Side-chain replacements in a minibinder for a cyanobacterial DUF1257 protein

The target was a DUF1257 domain-containing protein from Cyanobacteriota. Its site ran along a helical face from T89 to Q104, rich in alanines and bordered by the charged R90 and D100. It also took in F105 just beyond that face, L72, and a stretch near the N-terminus that included P8, T9 and L10.

Target sequence: MSHLSILPTLFRDPETLAATLEAAGLVPLWGGVLQGFAEESQAVVLRVHLQGGGTLGWRRQPDGSLALVGDLQRLSRSRSLQALLARLTRAYAARSAVKDAQLQFEGTAHGPVHLSFSA

The starting binder was a two-helix design of 72 residues: MEEEDEAELALELLLIQLRDALDAVREQKEEILRELAKRGGDDSDPFRAVRNAFRQKREAFERYYRRAFARA

The predicted pose of the binder on its target:
Amino acid sequence: MSHLSILPTLFRDPETLAATLEAAGLVPLWGGVLQGFAEESQAVVLRVHLQGGGTLGWRRQPDGSLALVGDLQRLSRSRSLQALLARLTRAYAARSAVKDAQLQFEGTAHGPVHLSFSA
Amino acid sequence: MEEEDEAELALELLLIQLRDALDAVREQKEEILRELAKRGGDDSDPFRAVRNAFRQKREAFERYYRRAFARA
Repeated sequence: MSHLSILPTLFRDPETLAATLEAAGLVPLWGGVLQGFAEESQAVVLRVHLQGGGTLGWRRQPDGSLALVGDLQRLSRSRSLQALLARLTRAYAARSAVKDAQLQFEGTAHGPVHLSFSA
Repeated sequence: MEEEDEAELALELLLIQLRDALDAVREQKEEILRELAKRGGDDSDPFRAVRNAFRQKREAFERYYRRAFARA
């Protein structure tokens, strides 16, 4: 039983986020609706099902960011969820930076330099 | 949990995320630049391009951090 909250994140690119989730051992699902308590529902761009139950999702916001949709009370009292979010954040930021750098190389006369991120 | 407590927690979580992101970007930059310096020195075009791209990413996260902090 949960109340859905919407939390800001630094995530912006859903494909980078999906790759980050896969690398963390989760199964990213595109689209869908998260159901909360009673009539609460939120459409999302990505969602994952957690071990032990529950679903996290990400909803695109007007500023282009992806806000986390989920049970804020569970997040606040679960060190494992807090650790997961921290790990996703670090991995996403590194992947995003590598992707941007790779795209800059592809636009130069030097050709692509393959940059890799390893978990 | 009251709405004011939720907003405060959400802001704190965002600021922590932004600090974690800045650390991760710096760590990744240092790893890649170290490898590029071994191959072609620190004055090569690939080295400078990577350094510039990571600087731009760091600056983007720093701007978001400052805006999030100012909203408190």

All structures here were predicted, and every verdict on binding came from evaluating those models, with nothing measured. In the starting model, the binder's first helix reached target L72, the N-terminal stretch and the face around R90. Its second helix ran from target F105 past A97 to L10. Each variant made one replacement in the current lead, the best design up to that point, and was compared with it.

I16→L, in the binder's first helix, ranked higher than the starting design. Neither side chain made steady contact with the target. Elsewhere, binder D20 gained packing on target T89 and binder Y64 a hydrogen bond to target S65, while binder E6 lost its bond to target S5. Leucine suits a helix better than the beta-branched isoleucine, so the benefit may have been indirect. This variant became the current lead.

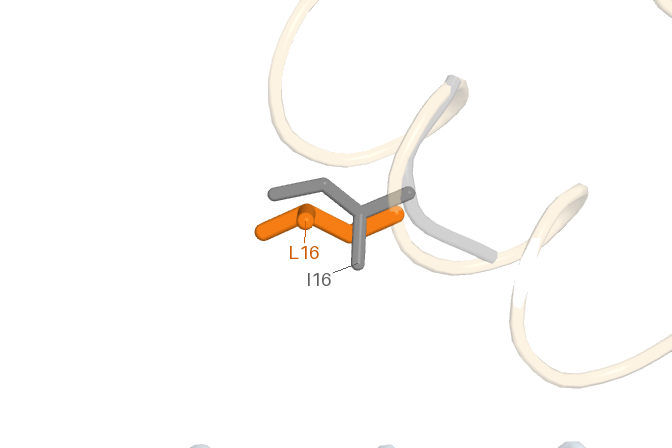
I16→L, with no target residue near enough to draw; close-ups show the old side chain in gray, the new one in orange and target residues in blue. Dashes in these pictures mark polar contacts in a single prediction; the discussion ignores those that don't recur across predictions.

F54→H, in the second helix, was strongly disfavored by the calculation. Phenylalanine had covered target A97, V98 and A101, whereas histidine reached only A97. That nonpolar patch probably needed the broad hydrophobic ring and offered little to a smaller, polar one. F54 stayed.

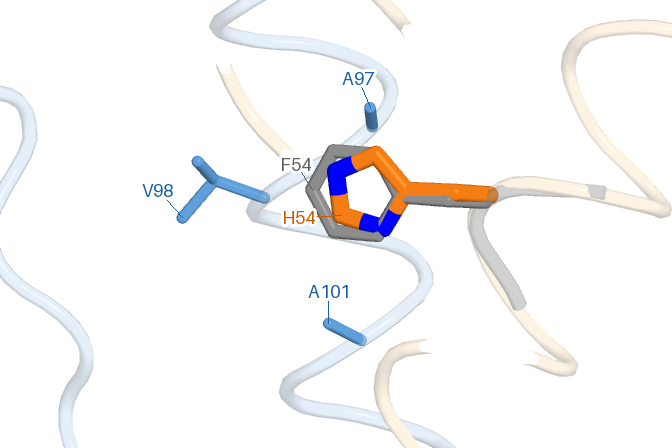
F54→H beside target A97, V98 and A101.

A24→P ranked far lower. Alanine had rested against target R90, and with proline the complex could not be modelled with confidence. Proline lacks the backbone NH that a helix needs, so it may have distorted the first helix where it met the target.

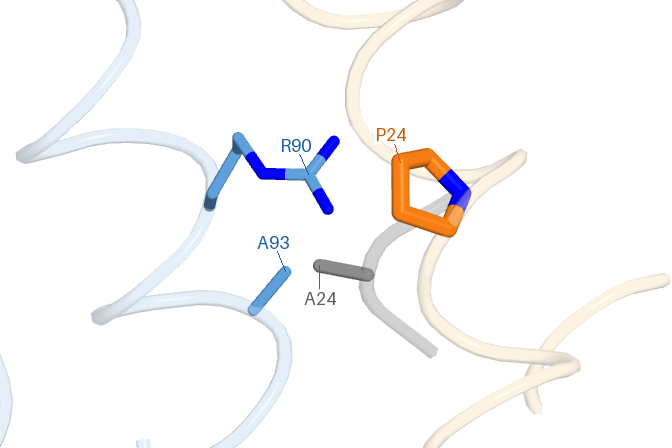
A24→P laid onto the earlier design's pose, with target R90 and A93.

K57→R underperformed in silico. Lysine, on the second helix, had packed against target S96, A97 and D100, with a hydrogen bond to S96 and a salt bridge to D100. Arginine preserved the salt bridge but lost the hydrogen bond and the packing on D100. Its broad, flat tip apparently fitted this spot less well than lysine's compact amino group.

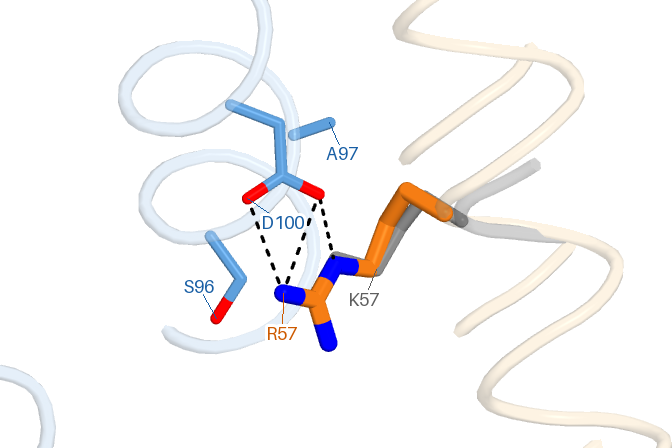
K57→R with target S96, A97 and D100.

E6→R left the ranking about where it was. Glutamate, near the start of the first helix, had leaned on target L72, while arginine found no steady partner. Reversing the charge at so little cost suggested a peripheral position. The current lead kept E6.

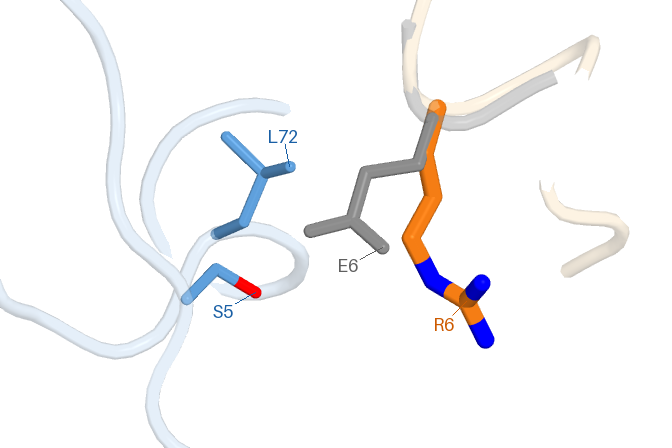
E6→R near target S5 and L72.

The calculation was similarly indifferent to A49→Q in the second helix. Alanine had only grazed target Q104, whereas glutamine packed on target F105 and hydrogen-bonded to H110. A bond at the rim of an interface competes with water, which may be why it brought no advantage. The replacement was not retained.

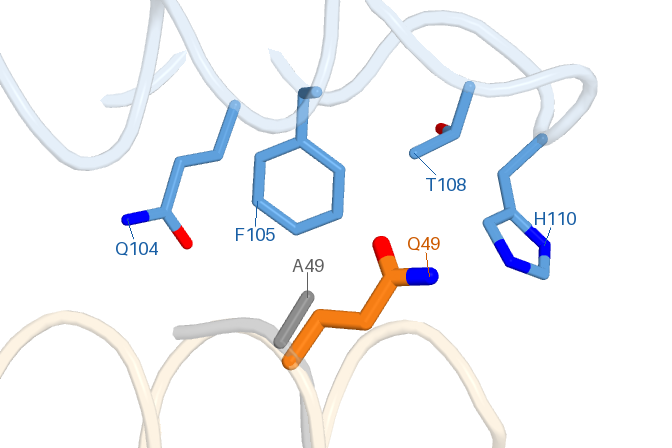
A49→Q among target Q104, F105, T108 and H110.

P46→N, early in the second helix, outperformed the current lead in silico. Proline had packed on target F105, yet asparagine had no steady contact at all. Binder I32 now reached target L115, and binder Y64 packed on target R12 while losing a hydrogen bond to the backbone of target T9. The salt bridge from binder E27 to target R90 also disappeared, as did binder D45's contact with target H110. Removing the rigid proline may have let the helices settle differently, although these contacts gave no clear explanation. The current lead now carried L16 and N46.

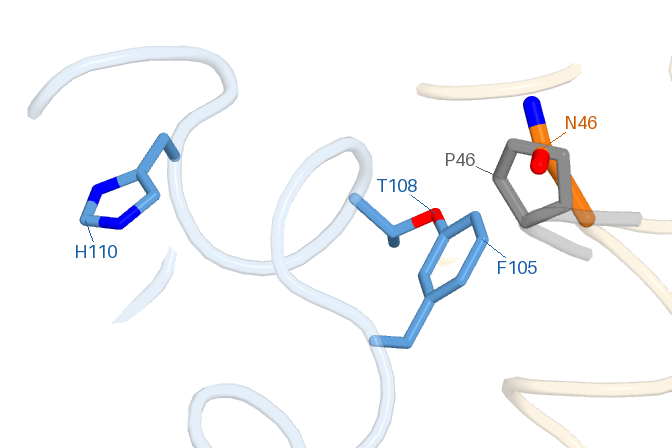
P46→N near target F105, T108 and H110.

E35→Q made no appreciable difference to the ranking. Glutamate, late in the first helix, had no lasting contact with the target, and glutamine merely brushed target S116. The charge seemed unimportant this far out, and E35 remained.

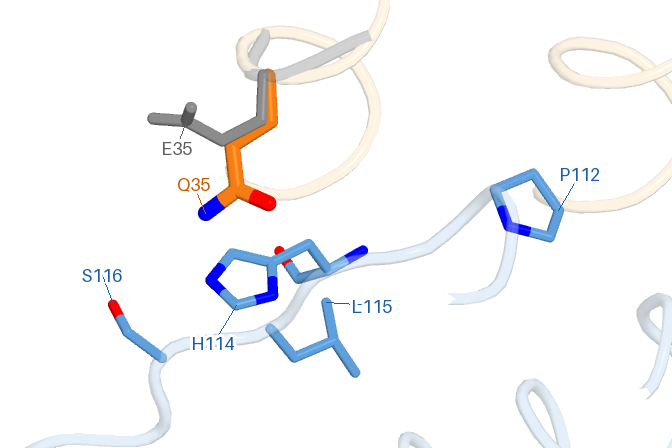
E35→Q near target P112, H114, L115 and S116.

A53→S ranked level with the current lead. Serine preserved alanine's packing on target A101 and added hydrogen bonds to the A101 backbone and to target Q104. A hydroxyl must shed water to enter an interface, and that cost may have cancelled the gain. Alanine was kept.

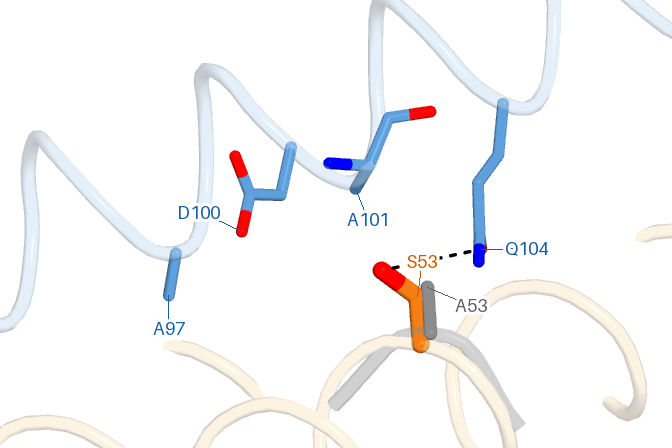
A53→S with target A97, D100, A101 and Q104.

Y64→W, late in the second helix, was neither favored nor disfavored. Tyrosine had lain against target R12, whereas tryptophan packed on target T9 and L10 and hydrogen-bonded to the T9 backbone. Meanwhile, binder L14 lost its contacts with those two residues, and binder Q17 its packing on L10. This looked like an even trade, and the current lead was unchanged.

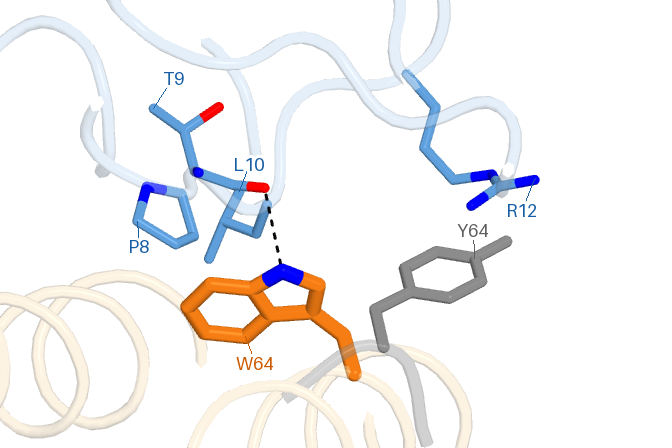
Y64→W beside target P8, T9, L10 and R12.

With A49→W, the ranking again held steady. Alanine touched target F105 in the current lead, and tryptophan spread across target A101, Q104, F105 and T108. As with glutamine, a wider footprint did not improve predicted binding, suggesting an open edge with room to spare. A49 stayed.

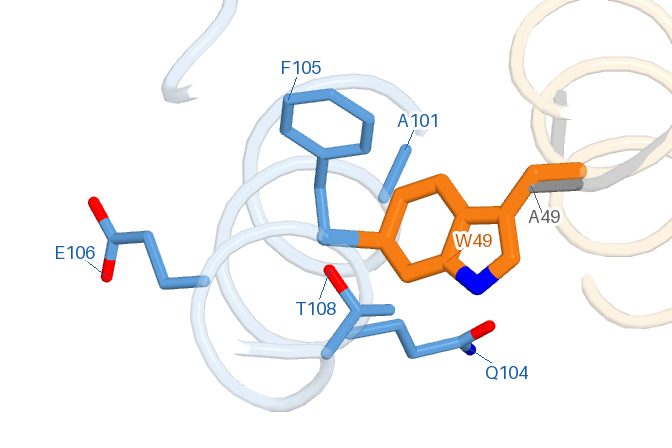
A49→W among target A101, Q104, F105, E106 and T108.

A24→N was heavily disfavored. In place of alanine's snug contact with target R90, the prediction gave no reliable binding arrangement. Asparagine is larger, polar and a poor helix former. Together with the proline result, this suggested that the position needed a small residue that supports a helix.

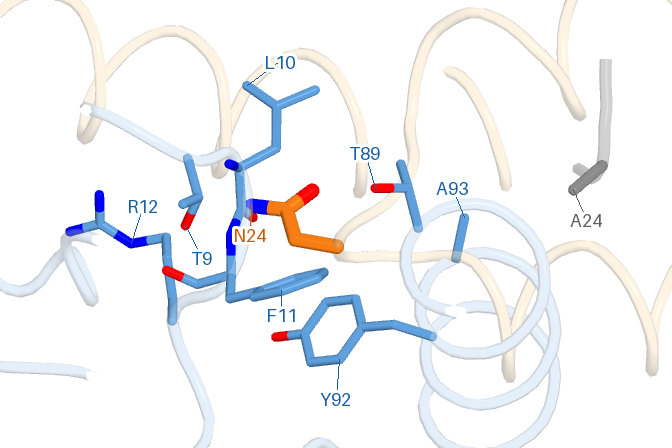
A24→N laid onto the earlier design's pose, with target T9, L10, F11, R12, T89, Y92 and A93.

Y64→F ranked lower than the current lead. The ring left target R12 for target P8, T9 and L10, and binder L14 and Q17 lost the same packing as in the tryptophan variant. Unlike tryptophan, phenylalanine could offer no side-chain hydrogen bond in return. A polar group on the ring may therefore have helped, though tyrosine itself showed no such bond in the current lead.

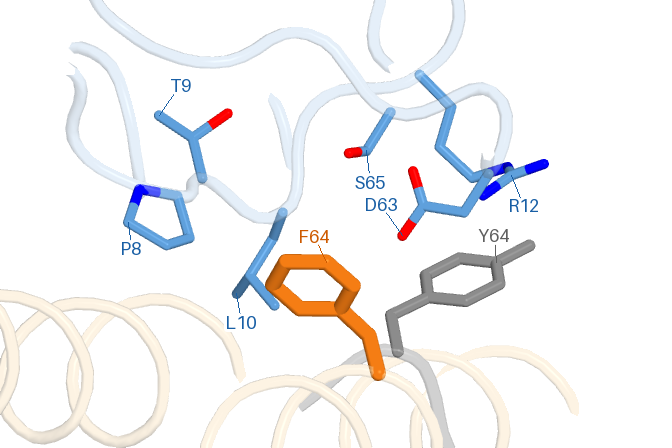
Y64→F with target P8, T9, L10, R12, D63 and S65.

E6→R, now tried with N46 in place, once more performed about as well as the current lead. This time arginine packed on target L72 just as glutamate did. Whether that contact survived seemed to matter little, and the replacement was set aside.

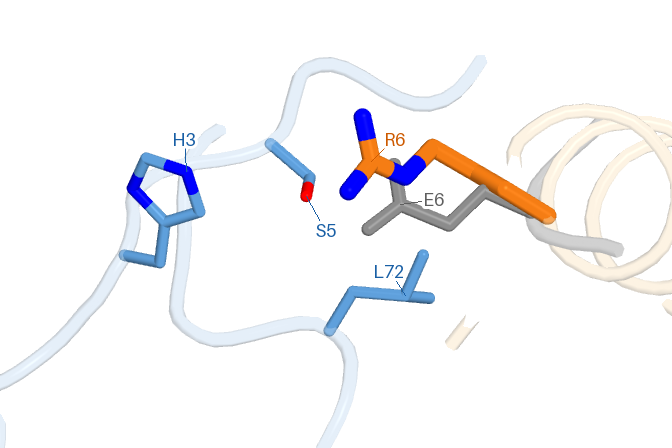
E6→R near target H3, S5 and L72.

K57→L was predicted to destabilize the complex severely. Leucine could supply neither lysine's hydrogen bond to target S96 nor its salt bridge to D100, and no trustworthy model of the complex emerged. Hydrophobic bulk appeared to be no substitute beside these polar residues.

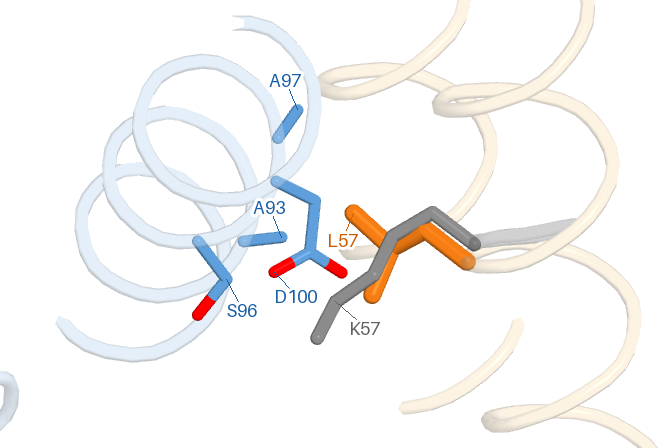
K57→L laid among target A93, S96, A97 and D100.

Y65→F had essentially no effect on the ranking. Both rings, on the second helix, made only glancing contact with target L10. The hydroxyl thus seemed dispensable here, in contrast to the neighboring binder position 64. Y65 was left in place.

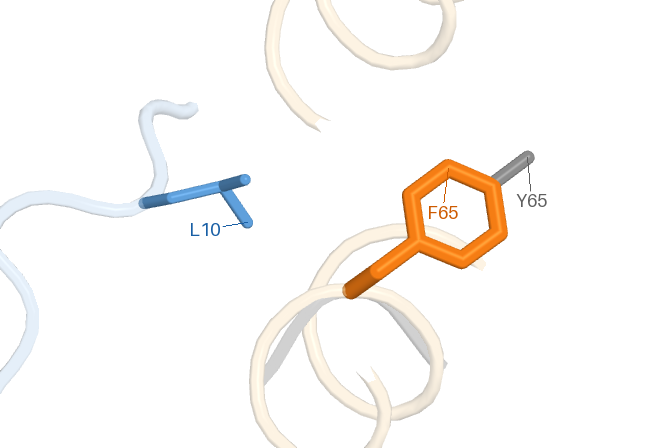
Y65→F beside target L10.

K57→H underperformed by a wide margin. Histidine still packed on target S96 and A97 and hydrogen-bonded to both S96 and D100, but the salt bridge was gone. Histidine is mostly uncharged at neutral pH. Across the replacements at this position, losing the positive charge appeared to cost much more than reshaping it, so lysine stayed.

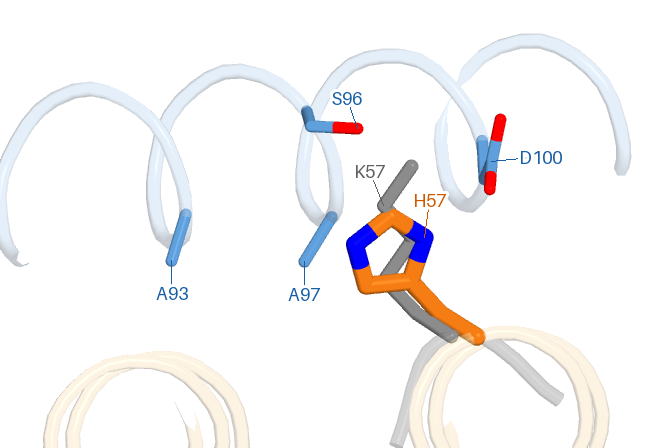
K57→H with target A93, S96, A97 and D100.

The best design overall carried I16→L and P46→N. It ranked higher than the starting design, and its interface was predicted with confidence.

Final sequence: MEEEDEAELALELLLLQLRDALDAVREQKEEILRELAKRGGDDSDNFRAVRNAFRQKREAFERYYRRAFARA

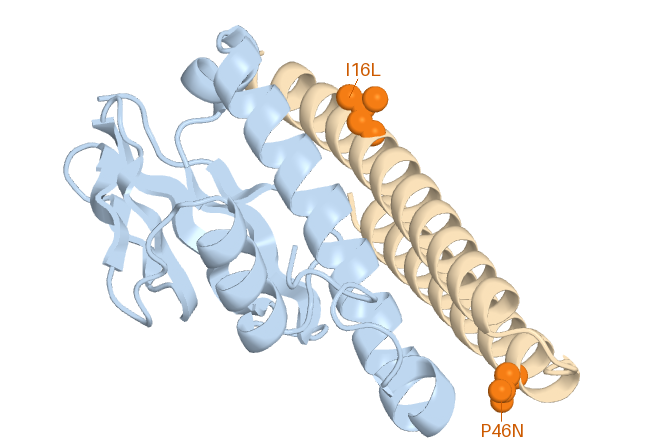
The final complex, with the target in pale blue, the binder in pale orange and the side chains that differ from the start as orange spheres.

For this target, the predictions favored a binder anchored on the helical face through positions 24, 54 and 57. They favored a small, helix-forming alanine at 24 against target R90, a large nonpolar ring at 54 over the patch around target A97, and lysine at 57 to engage both target S96 and D100. At binder position 64, beside the target's N-terminal stretch, they preferred an aromatic ring with a polar group, either tyrosine or tryptophan. Binder L14, Q17, L18 and F61 also packed around target L10 in the final model, but their importance went untested.

The replacements to avoid, by these calculations, were proline or asparagine at 24, histidine at 54, phenylalanine at 64, and departures from lysine at 57, especially uncharged ones. Binder positions 6, 35, 49, 53 and 65 tolerated what was tried, and extra contacts there earned nothing. Both predicted gains came from residues with no steady target contact, leucine at 16 and asparagine at 46, which suggested preserving the anchors while adjusting the helices that hold them.